The target was immunity protein Imm2 from Pseudomonadota, possibly a single domain of it.

Target sequence: MTEDRVTYGEIRAWFLGSYYSYCRGKLSDKSPWTEGESEVGYAYMELENSFDMPVEKLMLEVLTLVLSAGRSSKAVEKYHLDIISELLKEIDISSALAGLPSEEAAELRTDLKVLGLY

Starting nanobody (VHH), numbered sequentially like the target: QVQLQESGGGLVQAGGSLRVSCAASGRTKYVKVTAWFRQAPGKEREFLAAMRVDDDTKYGDSVRGRFTISRDYAKNSVDLQLDGLRPEDTAVYYCAASRSIWFTTRERFYKYWGQGTQVTVSS

Predicted starting complex, target first:
């Protein structure tokens, strides 16, 4: 039982904070970033090395797919689904959901079902 | 570990063309995006173009229409064709690679870099 765990809501807040910061141009006025797809990818790239626990990494991967749904290429979808597949070898989803506050567990469960992973 | 080696640089007259190539070795199956940057004397490193494993591409604004990124399947390389060269294109040209599937123009997100190849354009 972890005593200082990261929740799905906290990962979402960090993701959106990074995404909004990028959108407001705080990183560079000279950036050649394109709208939309690159902003989701930028937020993901800022966060992908920020978490150590497999369940935290899973939450980030799931959130990235949900936020990019319908707007990303099949190569992008396959990349994240492959990472999720590897993470799920280390994670018991039922135990992970039981370890979250009920509202956050419901959100993650819904997102997993939308992706066909639960 | 991924090692990148650029080749094809050299001296060329203005208006001319040159092809630079990036060969990767090591754990290359994990490379998802390969990009070309350049750095002119006294300037910051500049994004030129990127190629993803699905052959999709992204170009920097300053070189759109003059430079073309492509994959050479025979050499297993990612090449940048430099056309209509001008003295301002004189720079060290760098190959970079990322394990992320996402395109980016920011050099800090590319973990692997070659040593660079010099391109010099004379008037």
């Amino acid at each position: 039982m972890t005593e200082d765990r990261v929740t799905y809501g906290e990962i979402r807040a960090w993701f959106l904070g990074s995404y909004y910061s990028y959108c407001r141009g705080k990183l560079s006025d000279k950036s050649p970033w394109t709208e939309g797809e690159s902003e989701v990818g930028y937020a993901y790239m800022e966060l992908e090395n920020s978490f150590d626990m497999p369940v935290e990494k899973l939450m980030l991967e799931v959130l990235t797919l949900v936020l990019s749904a319908g707007r990303s290429s099949k190569a992008v979808e396959k990349y994240h689904l492959d990472i999720i597949s590897e993470l799920l070898k280390e994670i018991d989803i039922s135990s992970a959901l039981a370890g979250l506050p009920s509202e956050e567990a419901a959100e993650l469960r819904t997102d997993l079902k939308v992706l066909g992973l639960y | 570990q991924v090692q990148l080696q650029e080749s094809g640089g050299g001296l060329v007259q203005a208006g001319g063309s040159l092809r630079v190539s990036c060969a990767a070795s090591g754990r290359t199956k994990y490379v998802k995006v390969t990009a070309w940057f350049r750095q002119a004397p006294g300037k910051e490193r500049e994004f030129l173009a990127a190629m993803r494993v699905d052959d999709d591409t992204k170009y920097g604004d300053s070189v759109r229409g003059r430079f073309t990124i492509s994959r050479d399947y025979a050499k297993n390389s990612v090449d940048l064709q430099l056309d209509g060269l001008r003295p301002e294109d004189t720079a060290v040209y760098y190959c970079a690679a990322s394990r992320s599937i996402w395109f980016t123009t920011r050099e800090r997100f590319y973990k692997y870099w070659g040593q660079g190849t010099q391109v010099t354009v004379s008037s």

All structures and binding effects here were computed, so however plausible they seem, they are predictions and not measurements.

With D54V+S100G in place, the binder was predicted to fall far behind the starting design. Asp54 in CDR2 had rested against the target's Ala75, and Ser100 in CDR3 against its Met45. The new valine only grazed Ala75, while the glycine left Met45 and brushed the target's Tyr79. The binder's Arg52 and Arg108 also lost hydrogen bonds. Glycine may have made the loop too flexible, but neither mutation was tested alone.

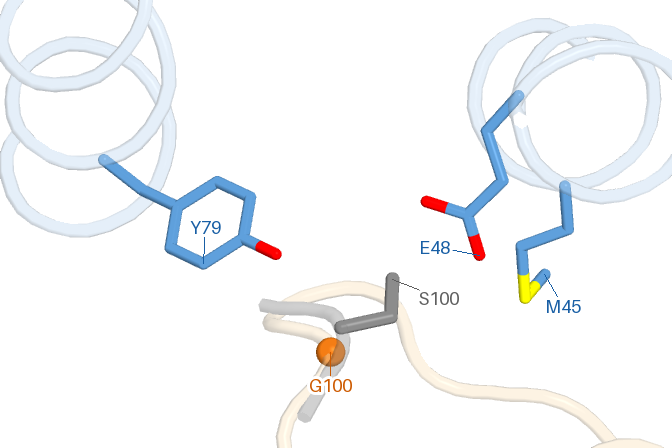
S100G near the target's Met45, Glu48 and Tyr79, with the old side chain in gray, the new one in orange and target residues in blue. Here and below, any dashes link polar atoms that lie close in one sampled model; the text follows the consensus of the predictions, so the two can differ.

The starting binder was next altered by F103M+R108Y, both in CDR3. Its modelled grip loosened greatly. Position 103 made little contact as either residue, but Arg108 had formed a hydrogen bond to the target's Tyr42 and a salt bridge with its Glu46. Uncharged tyrosine kept neither, and the binder's Phe109 slipped off Glu46 too. The lost charge pair was a likely cause, though not an isolated one.

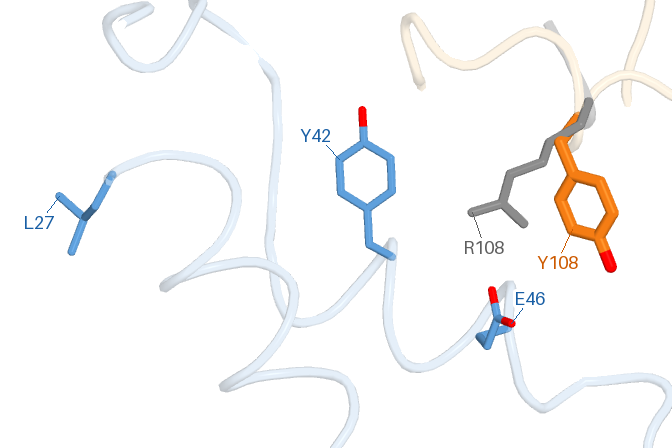
R108Y with the target's Leu27, Tyr42 and Glu46.

I101V, in CDR3, was flagged for a predicted loss of affinity against the start. Valine lay against the same target residues as isoleucine had, Ala75, Val76 and Tyr79, so the contacts did not explain the drop.

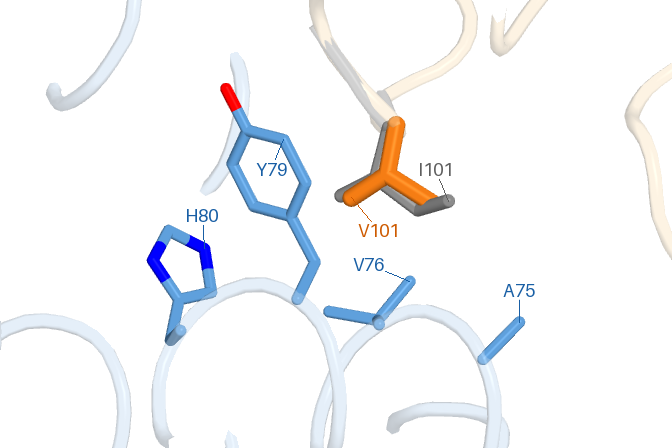
I101V with the target's Ala75, Val76, Tyr79 and His80.

Carrying R99S+I101A in CDR3, the binder was expected to outbind the starting design. Ser99 lacked the backbone hydrogen bond that Arg99 had made to the target's Tyr79, and Ala101 kept the target's Val76 and Tyr79 but released Ala75. The gains came elsewhere: the binder's Arg52 settled against Ala75, and its Thr104 took over from Arg108 in hydrogen bonding to the target's Tyr42. The smaller pair may have let the loop seat differently, although valine had shown that shrinking position 101 did not always help. This mutant became the best design so far, and both mutations were carried forward.

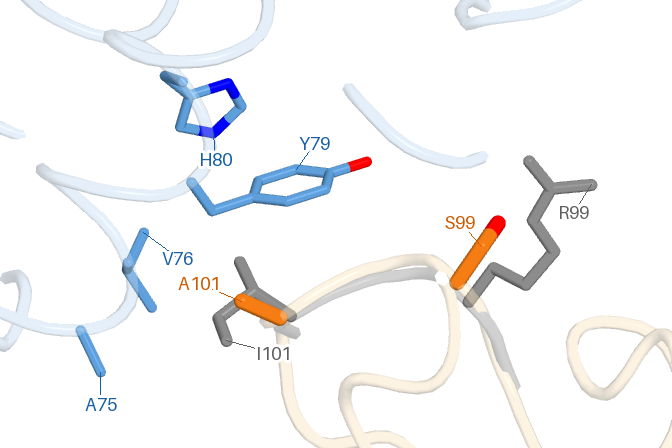
R99S+I101A with the target's Ala75, Val76, Tyr79 and His80.

That design was altered by R52H+F109Y, and its computed hold on the target became much weaker. In CDR2, Arg52 had hydrogen bonded to the target's Ser73 and touched Ala75, whereas histidine found no lasting contact, and the binder's Asp54 left Ala75 as well. In CDR3, Tyr109 stayed against the target's Tyr42 and Met45 and added hydrogen bonds to Tyr22 and Glu46. This mutant could not separate the two effects.

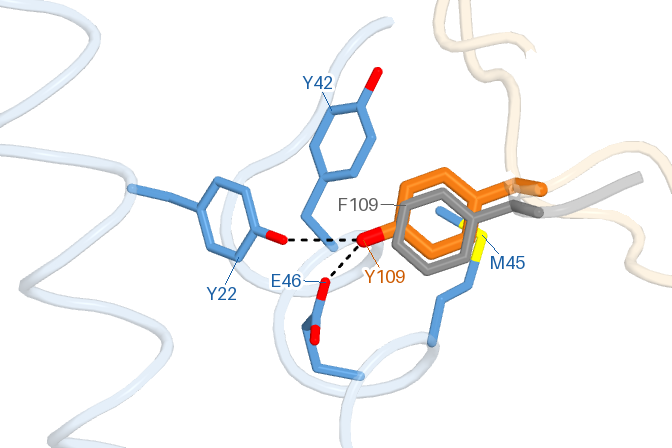
F109Y with the target's Tyr22, Tyr42, Met45 and Glu46.

F103S+R106V drew a flag for a large predicted drop in affinity from the best design so far. Of these CDR3 residues, Phe103 had only skimmed the surface, while Arg106 had lain against the target's Tyr22 and Tyr42. Valine probably lacked the reach for those rings, but the mutant could not be placed reliably on the target, so its contacts were unknown.

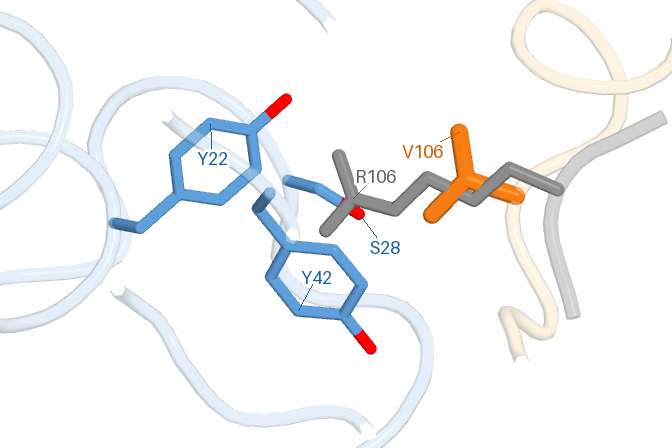
R106V with the target's Tyr22, Ser28 and Tyr42.

With F109A, the binder appeared in prediction to bind far more weakly than the best design so far. The phenylalanine ring had covered Tyr42, Met45 and Glu46 on a target helix, and alanine scarcely reached Met45. The binder shifted, losing contacts made by its Lys32, Ser100 and Thr104. The ring seemed to help hold the whole pose in place.

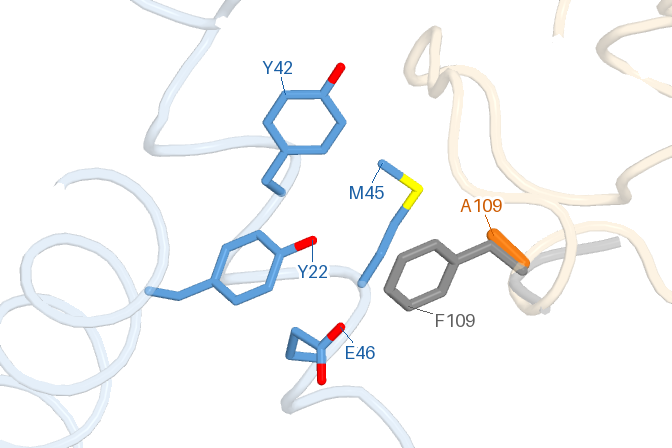
F109A with the target's Tyr22, Tyr42, Met45 and Glu46.

The binder was then changed by F109Y alone, which loosened its predicted grip relative to the best design so far. Tyrosine kept all three of phenylalanine's partners and hydrogen bonded to the target's Tyr22 and Glu46. Those bonds may not have repaid the cost of taking a hydroxyl out of water. The loss was milder than with R52H+F109Y, suggesting that histidine had added to that earlier drop.

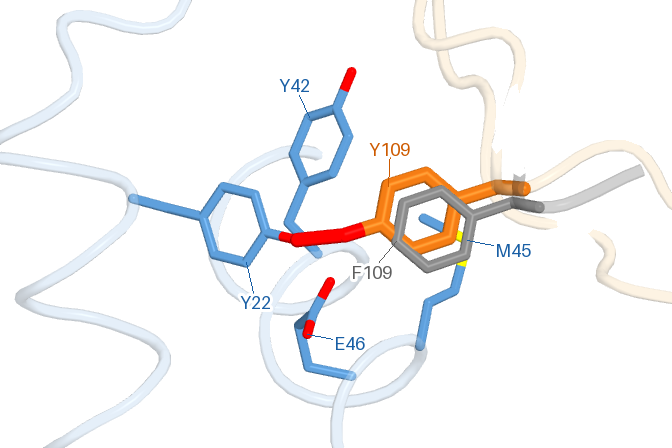
The single mutation F109Y with the target's Tyr22, Tyr42, Met45 and Glu46.

The flag on D54E+S99L was a large computed affinity loss against the best design so far. Glu54 still touched the target's Ala75, and Leu99, like serine, only brushed its Tyr79. However, the binder's Arg52 lost its hydrogen bond to the target's Ser73, and its Trp102 came away from the target's Ser38. The longer side chains may have nudged their neighbors without adding anything themselves.

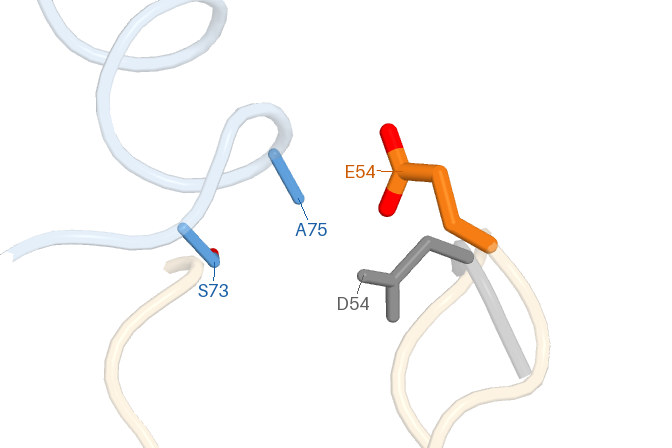
D54E with the target's Ser73 and Ala75.

With S100M in place, the binder was modelled as greatly underperforming the best design so far. Serine had sat against the target's Met45, but methionine met its Leu47 in a shifted pose. The binder's Trp102 lost the target's Ser38 and Val40, and its Arg52 lost Ala75. There seemed to be too little room for a long side chain in the original pose.

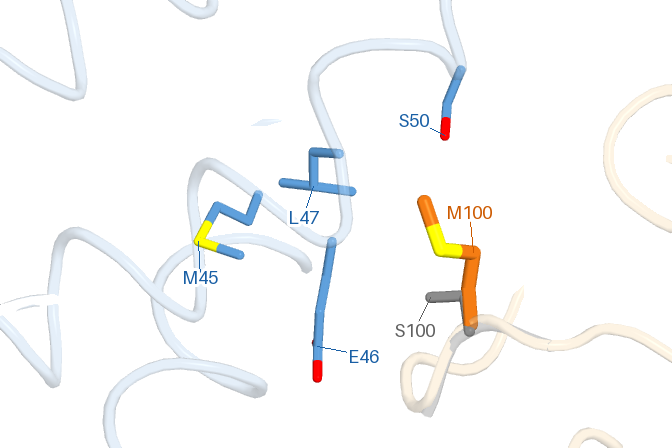
S100M with the target's Met45, Glu46, Leu47 and Ser50, the old binder laid onto the new pose.

Altering the best design so far by R106G sharply weakened its expected grip. Glycine had no side chain to replace arginine against the target's Tyr22 and Tyr42, and the binder's Thr105 lost a hydrogen bond to the target's Glu37. Arginine's long chain and flat, charged tip suit aromatic rings, so both lost packing and a looser backbone could have contributed.

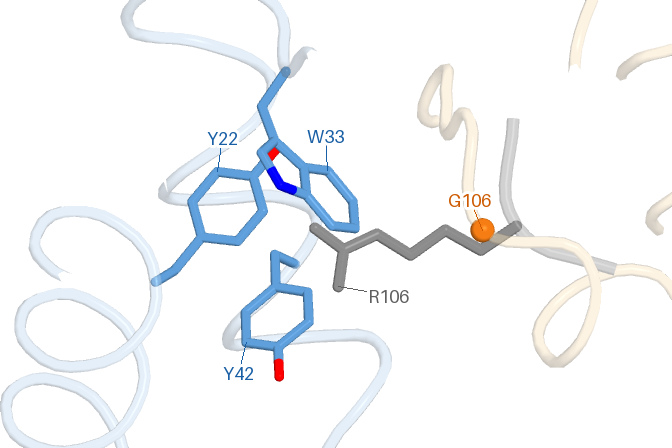
R106G with the target's Tyr22, Trp33 and Tyr42.

K58R, in the CDR2 region, was flagged for a predicted affinity gain over the best design so far. Lysine had leaned on Glu37 in an acidic target loop. Arginine instead hydrogen bonded to the backbone of Glu35 and lay against Gly36 in that loop. It kept the positive charge while offering more hydrogen bond donors, which plausibly explained the gain. The mutation was carried forward.

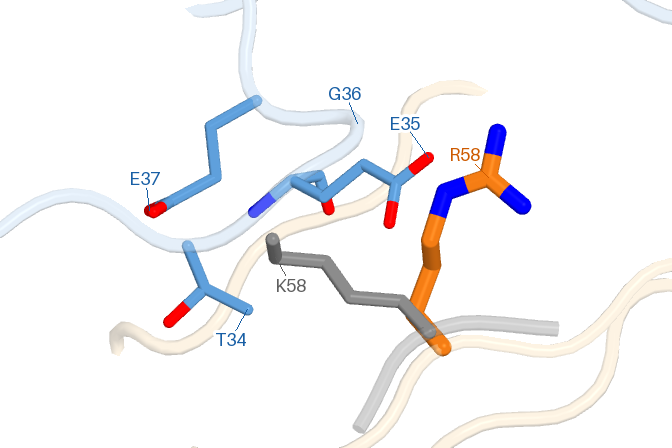
K58R with the target's Thr34, Glu35, Gly36 and Glu37.

With R52L added, the binder was predicted to outbind the K58R design. Leucine gave up arginine's contacts with the target's Ser73 and Ala75 and made no stable ones of its own. Yet the binder's Val53 now met Ala75, and its Trp102 gained the target's Tyr44 and Ser72, although Arg58 left the target's Gly36. Histidine had also dropped arginine's contacts without an evident benefit, so leucine's nonpolar shape may have helped the loops settle. This mutant became the best design so far.

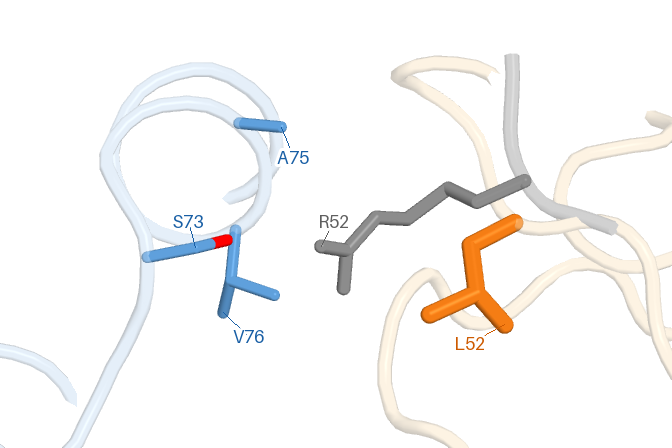
R52L with the target's Ser73, Ala75 and Val76.

This binder was altered by K32R+S100R, and its modelled grip was greatly loosened. Lys32 in CDR1 had rested on the target's Tyr79, and Ser100 on its Met45. No dependable pose emerged for the mutant. Crowding at position 100 would agree with the methionine result, but K32R could also have contributed.

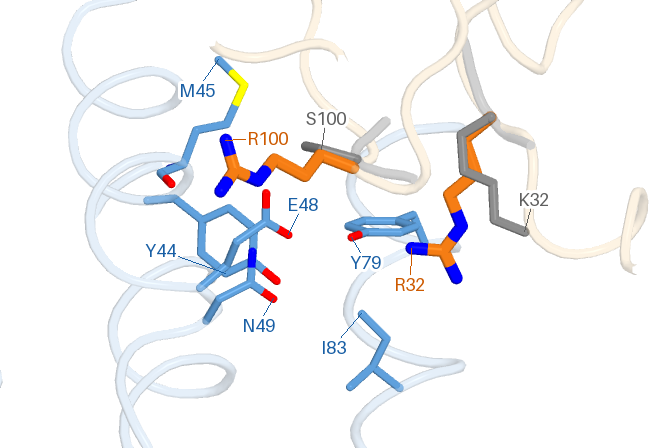
K32R+S100R with the target's Tyr44, Met45, Glu48, Asn49, Tyr79 and Ile83, the mutant laid onto the earlier design's pose.

The flag on S99N was little or no predicted change in affinity. In the best design so far, Ser99 had a backbone hydrogen bond to the target's Tyr79. Asparagine made only glancing contact there, and the binder's Asp54 left the target's Ala75. These contacts apparently mattered little, and serine was retained.

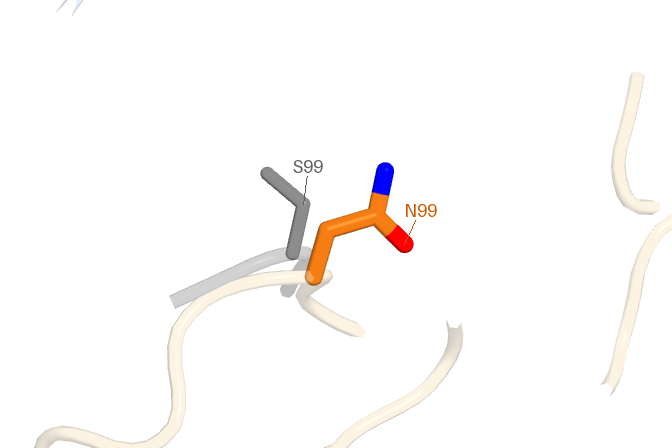
S99N, with no target residue close enough to be drawn.

With W102S+R106L, the binder was expected to fall far short of the best design so far. Trp102 had nestled among the target's Ser38, Val40, Gly41, Tyr44, Met45, Ser68, Ser72 and Val76 and hydrogen bonded to His80. Serine could hardly fill that space, and leucine removed the arginine lying against the target's Tyr22 and Tyr42. Either could have been costly, and the mutant had no trustworthy pose from which to judge.

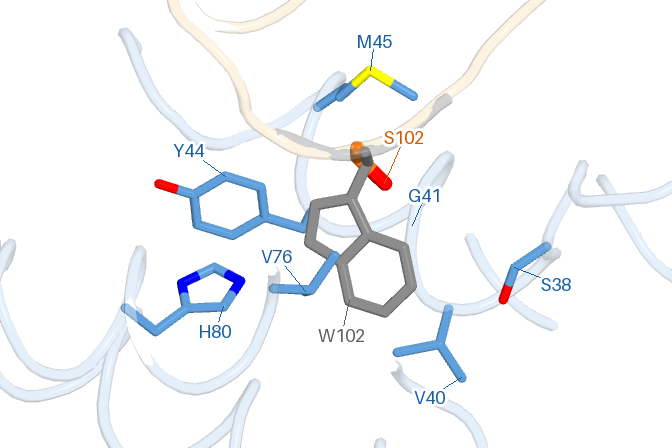
W102S with the target's Ser38, Val40, Gly41, Tyr44, Met45, Val76 and His80, the mutant laid onto the earlier design's pose.

The best design overall carried R52L+K58R+R99S+I101A. It was predicted to bind far better than the start, with a confidently modelled interface.

Final sequence: QVQLQESGGGLVQAGGSLRVSCAASGRTKYVKVTAWFRQAPGKEREFLAAMLVDDDTRYGDSVRGRFTISRDYAKNSVDLQLDGLRPEDTAVYYCAASSSAWFTTRERFYKYWGQGTQVTVSS

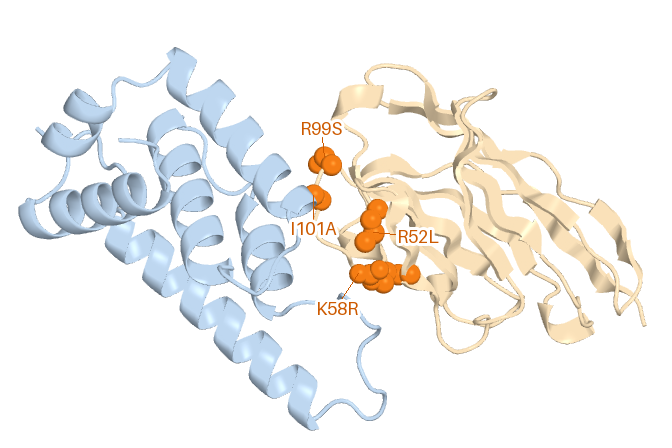
The final complex, with the target in pale blue, the binder in pale orange and the side chains that differ from the start as orange spheres.

For this target, the predictions favored an interface carried by CDR3. The binder's Trp102 filled the hollow between target helices, Phe109 covered the target's Tyr42 and Met45, and Thr104 hydrogen bonded to Tyr42. Arginine suited binder position 106 beside the target's tyrosines, 108 opposite its Glu46, and 58 at its acidic loop, which the binder's Phe103 and Thr105 also contacted. Small residues were favored at 99 to 101, with serine or asparagine at 99, serine at 100 and alanine at 101, while leucine was preferred at 52.

The predictions argued most directly against methionine at binder position 100, glycine at 106, and alanine or tyrosine at 109. Replacing Trp102 or Arg108 also looked risky, though only paired mutations tested this. Extra hydrogen bonds were no guarantee of a predicted gain, and giving one up could be worthwhile when neighboring residues packed better.